Researcher: How can a small protein grip a site that mixes exposed prolines and leucines with backbone groups and charged side chains that are comfortable in water? The target is threonylcarbamoyl-AMP synthase from Candidatus Venteria ishoeyi.

Target sequence: MSPTQLRRVCHSLRRGGIIAYPTEAVWGLGCDPRNAGAVRRLLALKQRPMYKGLILVADNLQVLSPWLLPLPEKLRIRIQQPSAHPITWVLAAHPRCPRYLRGKHDTLAVRLSIHPAAHNMRNLCRQWRGPLVSTSANFTGHVPARSLWDLRRSGVLKQVDDYLPGLTGGLSVPSEIRDPGSGKVIRSGL

Starting 63-residue minibinder: MTKEEKIEELVKVLPKYYPDFNEKELRELAELYLKKFPDFKAFYIYMKNIAKSAQKGDYTYEE

Computed backbone of the complex, before any changes:
């Protein structure tokens, strides 16, 4: 993708747009998590119940800080470590984190764009300079799109306000999710 | 409650969410939370809810 394409997509996000963009394994749908109307429109597009919560993606932890409890040093180090697979972390939410992001949870799911397969998502997050809502680019009951062709064929592309051209990172499965309730919620990162 | 008493109460709850943290790490985190959240009673209830949910395994997140 080009700097012009990144600027165009970020302009759509600032206007409350829903965008499609390539991630590590599948195409994602995203919007500005600060824009409640955009988030509710994304949930409606997906027919996704609010109680399930949403994932935020970002290229750094600092842009996520408004929605999280302060992170202890041990967690900050662990979350930023390279890993063989992308990881979505289920972190303690700030009390002011809106229900339309965290659903019924007092946690928030976040993923940093640090895995090499996240190259296009990382460039988008850097240009945007903030977090993005992220969910798979598919209608409920269908498989996630893995290509722009899949987006067109499924009809998802007609429902978004813009898209970032590019390829996914080629991974076969989406991110690993780490749940605090499993007793292995937060790992020592080394 | 004194600051130390508040720290002791948080150190009892935090391991349920942070099971691999030692006492020094838990106390440092408790001090950080007390700085950020001056309404201790409201924060303590909130933190207990997070810890309770973690013990039940009641989190589901789907893409």
């Amino acid at each position: 993708m080009s700097p012009t394409q990144l600027r165009r997509v970020c302009h759509s996000l600032r206007r409350g747009g829903i965008i499609a963009y390539p991630t590590e394994a599948v195409w994602g749908l995203g919007c500005d998590p600060r824009n409640a109307g955009a988030v509710r429109r994304l949930l409606a597009l997906k027919q996704r119940p609010m109680y399930k919560g949403l994932i935020l993606v970002a290229d750094n932890l600092q842009v996520l800080s408004p929605w999280l409890l302060p992170l202890p040093e041990k967690l900050r180090i662990r979350i930023q470590q390279p890993s063989a697979h992308p990881i979505t972390w289920v972190l303690a939410a700030h009390p002011r984190c809106p229900r339309y992001l965290r659903g019924k949870h007092d946690t928030l799911a976040v993923r940093l764009s640090i895995h090499p397969a996240a190259h296009n998502m990382r460039n988008l997050c850097r240009q945007w300079r903030g977090p993005l809502v992220s969910t798979s680019a598919n209608f409920t009951g269908h498989v996630p799109a893995r290509s722009l062709w899949d987006l067109r064929r499924s009809g998802v592309l007609k429902q978004v306000d813009d898209y970032l051209p590019g390829l996914t990172g080629g991974l076969s499965v989406p991110s690993e999710i780490r749940d605090p309730g499993s007793g292995k919620v937060i790992r020592s990162g080394l | 409650m004194t600051k130390e008493e508040k720290i002791e109460e948080l150190v009892k709850v935090l391991p349920k969410y942070y099971p691999d943290f030692n006492e020094k790490e838990l106390r440092e985190l408790a001090e950080l939370y007390l700085k950020k959240f001056p309404d201790f009673k409201a924060f303590y209830i909130y933190m207990k809810n997070i810890a309770k949910s973690a013990q039940k395994g009641d989190y589901t997140y789907e893409e």

Modeller: It must cover nonpolar surface while replacing the hydrogen bonds of displaced water. Every structure and binding outcome here is predicted, and none is measured.

Researcher: Does F43G/Y46F in the binder enhance affinity over the start?

Modeller: No, predicted affinity is greatly diminished. In the starting binder's third helix, F43 rests against target L69, while Y46 hydrogen-bonds to target R102 and the backbones of A93 and D106. The variant has no reliable placement, so blaming the missing ring or hydroxyl is only inference.

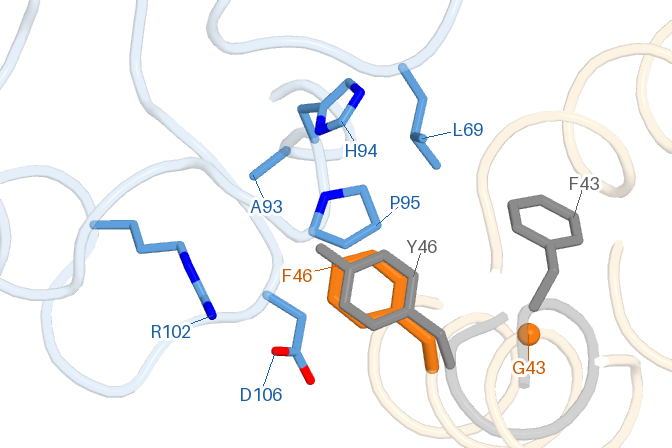
F43G/Y46F near target L69, A93, R102 and D106, with old side chains gray, new ones orange and target residues blue. Throughout, dashed lines are the polar contacts of just the one model drawn; the text goes by what most predictions agree on, which may be fewer bonds.

Researcher: Would D20Y/F43M bind more weakly or more strongly?

Modeller: Much more weakly, the predictions say. Binder Y20 meets target S182 but gives up the salt bridge to R78 and a backbone hydrogen bond to K74. Binder M43 fails to hold target L69. Either loss could matter.

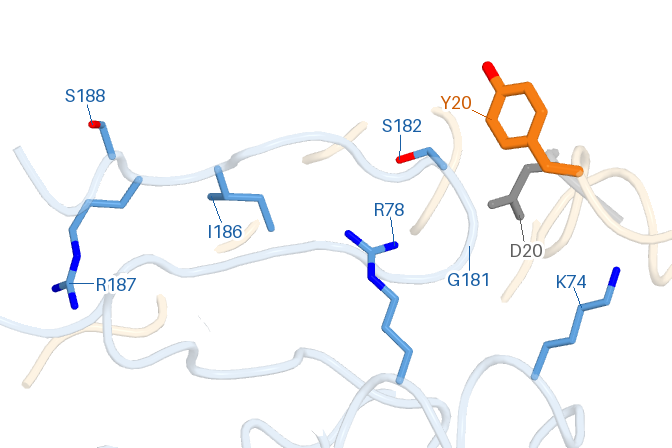
D20Y near target K74, R78 and S182.

Researcher: Is K36Q/Y59H an improvement?

Modeller: No, it is predicted to be on par, so the starting design stays. Binder Q36 still lies against target P70, suggesting that this contact needs no charge. In the binder's tail, H59 gains contact with target V90 and I186, perhaps offset by losses elsewhere.

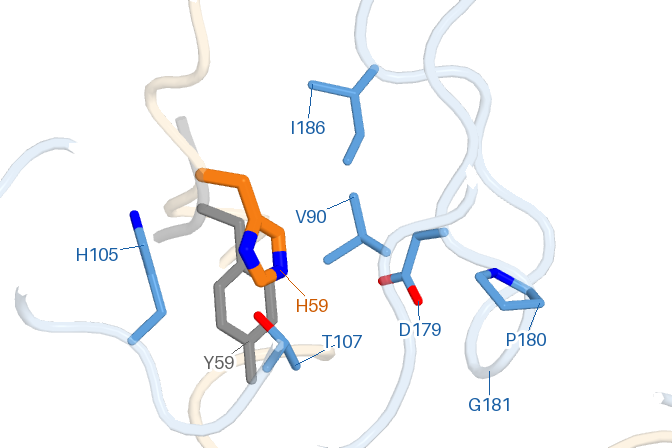
Y59H near target V90, H105 and I186.

Researcher: Would L29R/E62L make binding worse or better?

Modeller: Far worse in the model, with no trustworthy pose. L29, in the binder's second helix, originally covers target P72, and the tail's E62 pairs with target K52. Adding charge to a nonpolar contact and removing it from an ion pair are both plausible costs.

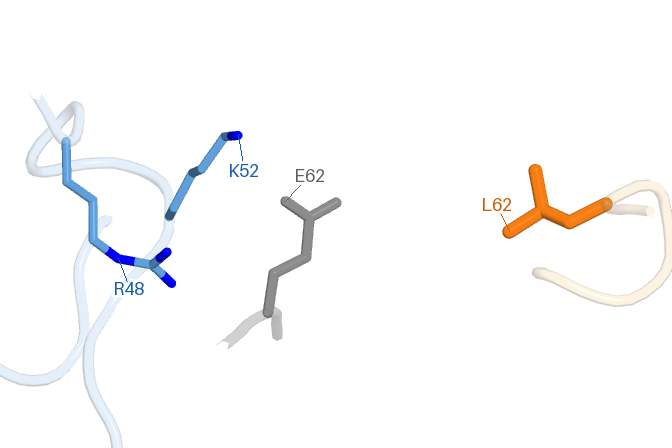
E62L near target R48 and K52, with the variant laid onto the earlier design's pose.

Researcher: Is binding lost with L29F/L32F?

Modeller: Yes, computed binding declines sharply. Both rings reach target P72, with F32 also covering P70 and L71, but binder Y18 and F21 lose P72. The larger side chains may displace their neighbors.

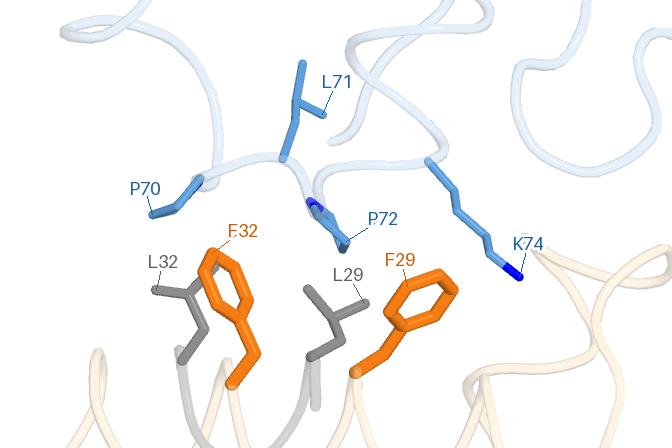
L29F/L32F near target P70, L71 and P72.

Researcher: Does Y17F/P19K enhance affinity?

Modeller: Yes, predicted affinity is enhanced, making this the best design so far. In the binder's first helix, F17 gives up tyrosine's hydrogen bonds to the target V90 and A92 backbones, keeps touching A92 and P180, and adds L91 and T107. Binder K19 only grazes target D179 and G181. A nonpolar ring may fit better here, though the substitutions are not separated. Both carry forward.

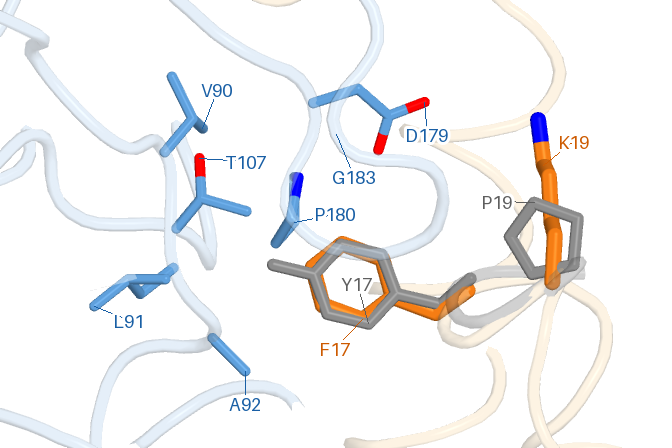
Y17F/P19K near target L91, A92, T107 and P180.

Researcher: Would adding Y18R/D58G weaken or strengthen binding?

Modeller: It is expected to weaken it greatly. Binder position 18 shifts from target P72 to L75, and G58 cannot keep aspartate's salt bridge to target K104. Binder F17 also loses much of its packing, suggesting a wider disturbance.

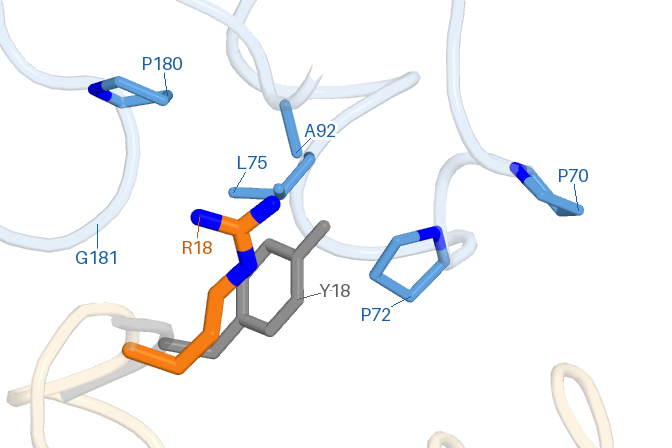
Y18R near target P70, P72 and L75.

Researcher: Is I50V/E63M an improvement on the best design so far?

Modeller: Yes, a predicted improvement, and both substitutions are kept. Binder V50 retains target A92 and D106. The terminal M63 trades a salt bridge with target R111 for packing against target T23, V26, G28 and S134 through S136, while its backbone hydrogen-bonds to R111, S175 and R187. Flexible, nonpolar methionine seems to fill a pocket, although valine may contribute too.

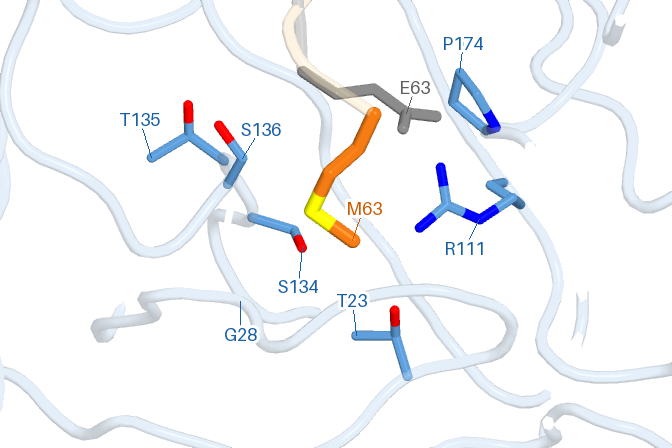
E63M near target T23, G28, R111 and S136.

Researcher: Would D20W/Y59N make this new binder worse or better?

Modeller: Worse, as modelled. Binder W20 reaches target S182 but cannot form the R78 salt bridge that D20 makes in the best design so far. The smaller N59 largely loses tyrosine's contact with target V90, H105 and I186.

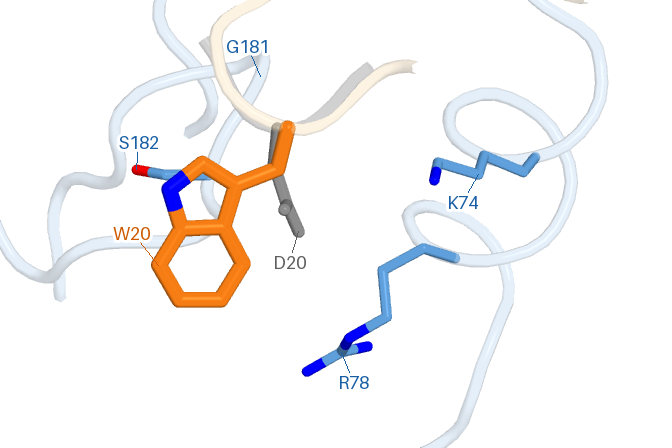
D20W near target K74, R78 and S182.

Researcher: Is binding lost with L29Y/Y46L?

Modeller: Yes, predicted binding falls steeply. Binder Y29 adds a hydrogen bond to the target P70 backbone, but binder Y33 loses its own. L46 still touches target L69 and P95, yet leucine cannot supply tyrosine's hydrogen bonds to A93, R102 and D106. Nonpolar contact alone may be insufficient there.

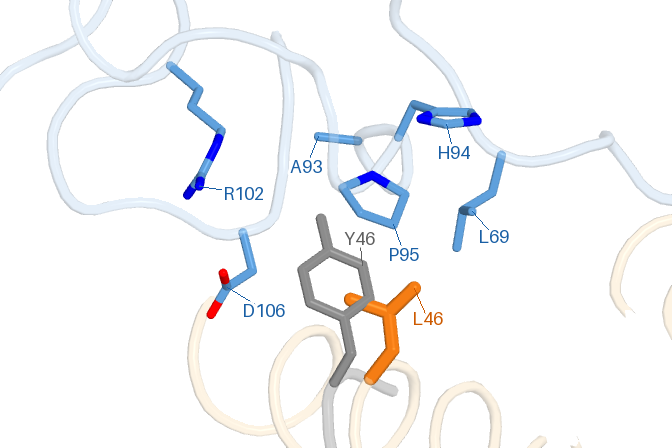
Y46L near target A93, P95, R102 and D106.

Researcher: Does F21I/K36A enhance affinity?

Modeller: No, computed affinity is diminished. Binder I21 keeps target P72 and K74, but the short A36 no longer holds target P70. Binder F37 also loses P70, and binder E25 its salt bridge to target K74, so the cost may be distributed.

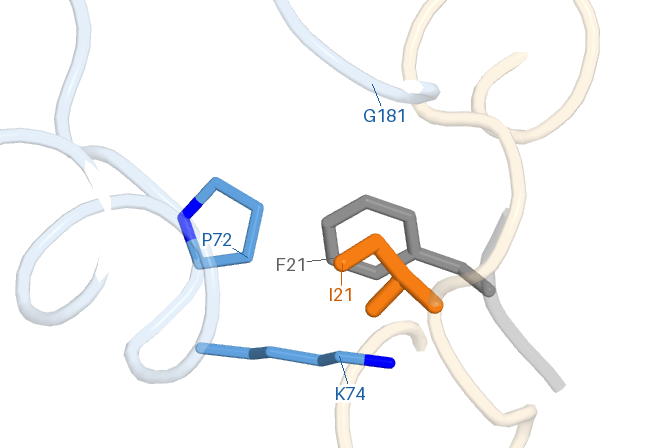
F21I near target P72 and K74.

Researcher: Would F21K/Y61L bind more weakly or more strongly?

Modeller: Far more weakly, by prediction, and in a different pose. Beforehand, binder F21 covers target P72 and K74, while Y61 nestles among target G53, L54, I55, A109 and I177. Neither replacement makes more than a glancing contact, so one or both rings may anchor the orientation.

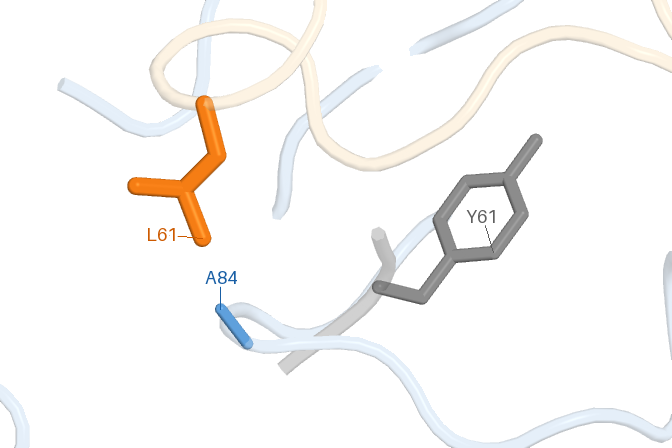
Y61L near target A84, with the old binder laid onto the new pose.

Researcher: Is Y33A/A54Q an improvement?

Modeller: No, the model indicates a large step backward. Alanine removes the binder ring covering target L69 and P70, along with its hydrogen bond to the P70 backbone. Binder Q54 finds no lasting partner, and F17 loses packing too.

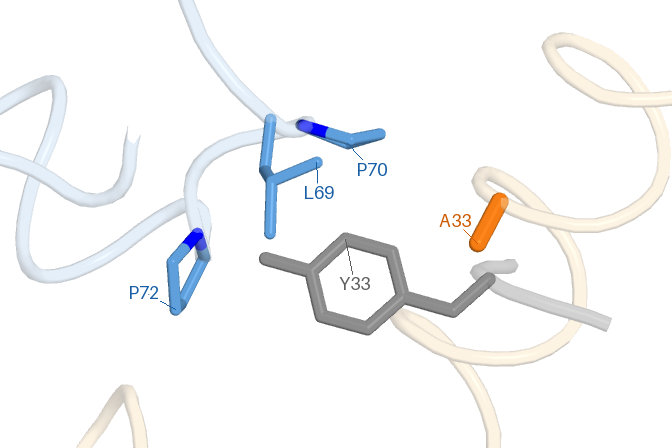
Y33A near target L69, P70 and P72.

Researcher: Would L29N/V50I make binding worse or better?

Modeller: Much worse, according to the prediction. Both positions keep their target partners, P72 for N29 and A92 and D106 for I50, so those contacts do not explain it. Polar asparagine may suit proline poorly, and binder S53 also loses its hold on target D106.

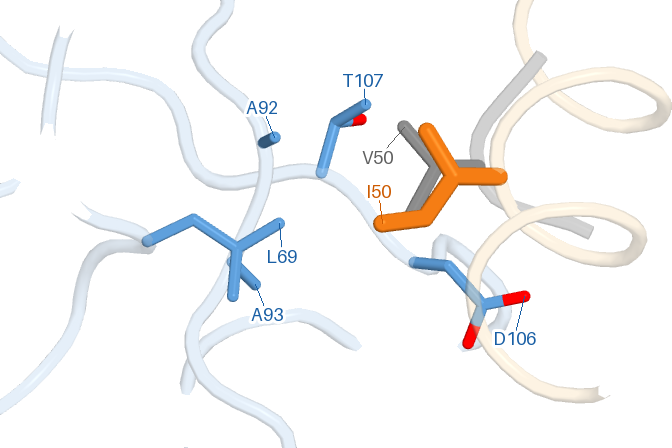
V50I near target A92, D106 and T107.

Researcher: Is binding lost with D20S/Y46Q?

Modeller: Yes, modelled binding declines. Binder S20 keeps the backbone hydrogen bond to target K74 but has no charge for R78. Binder Q46 retains target P95 and the A93 hydrogen bond while losing L69, R102 and D106, apparently an incomplete imitation of tyrosine.

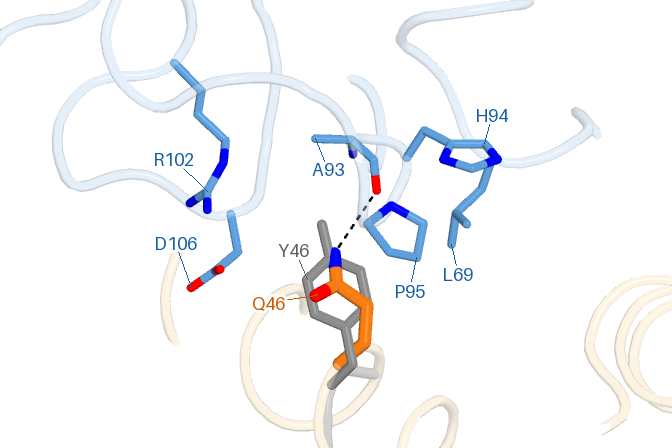
Y46Q near target A93, P95, R102 and D106.

Researcher: Does S53N/E62T enhance affinity?

Modeller: No, expected affinity is diminished. Binder N53 loses serine's hydrogen bond to the target D106 backbone. In the best design so far, E62 forms salt bridges with target K46 and R48 and hydrogen bonds with T135 and S136. Shorter, neutral threonine manages only a hydrogen bond to target R48.

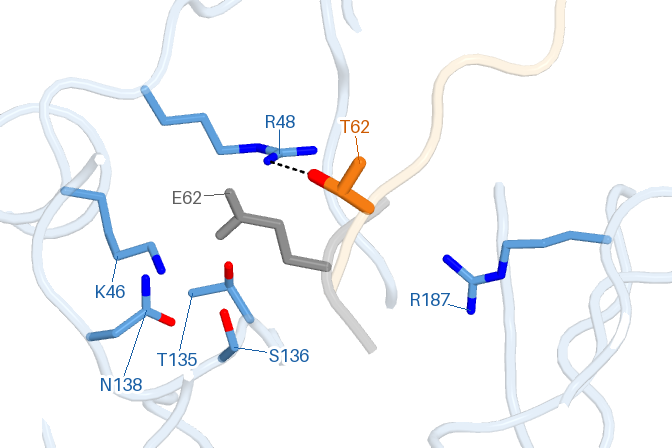
E62T near target K46, R48, T135 and S136.

Researcher: Which design is best overall?

Modeller: The one carrying Y17F/P19K/I50V/E63M. It is predicted to bind far better than the start, with a confidently modelled interface.

Final sequence: MTKEEKIEELVKVLPKFYKDFNEKELRELAELYLKKFPDFKAFYIYMKNVAKSAQKGDYTYEM

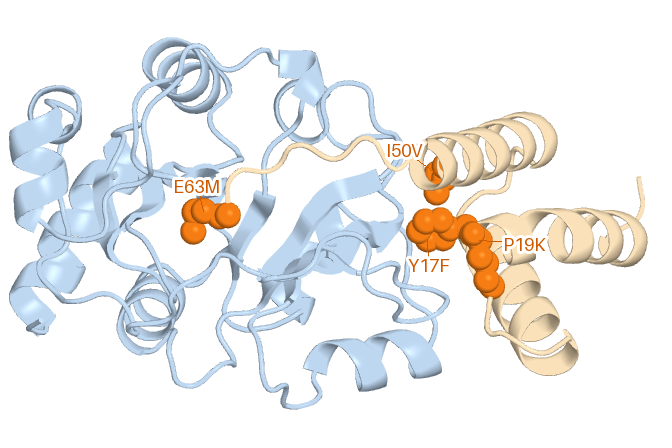
The final complex, with the target pale blue, the binder pale orange and side chains that differ from the start as orange spheres.

Researcher: What does this target want from a binder?

Modeller: The predictions favor aromatic and nonpolar cover over target L69, P70 and P72, supplied by binder Y18, F21, L29, L32, Y33, F37 and F43. They also favor binder F17 and V50 beside target A92, and a tyrosine at 46 that both packs and hydrogen-bonds. In the binder's tail, they prefer rings at 59 and 61 and methionine at 63. Acidic binder residues meet the target's positive charges: D20 with R78, D58 with K104, and E62 with K46 and R48.

Designs that remove those acids, shrink the rings at 33, 43, 46 or 61, or put polar or bulky groups at 29 all fare worse in the predictions. Because the substitutions come in pairs, each single-position preference remains an inference.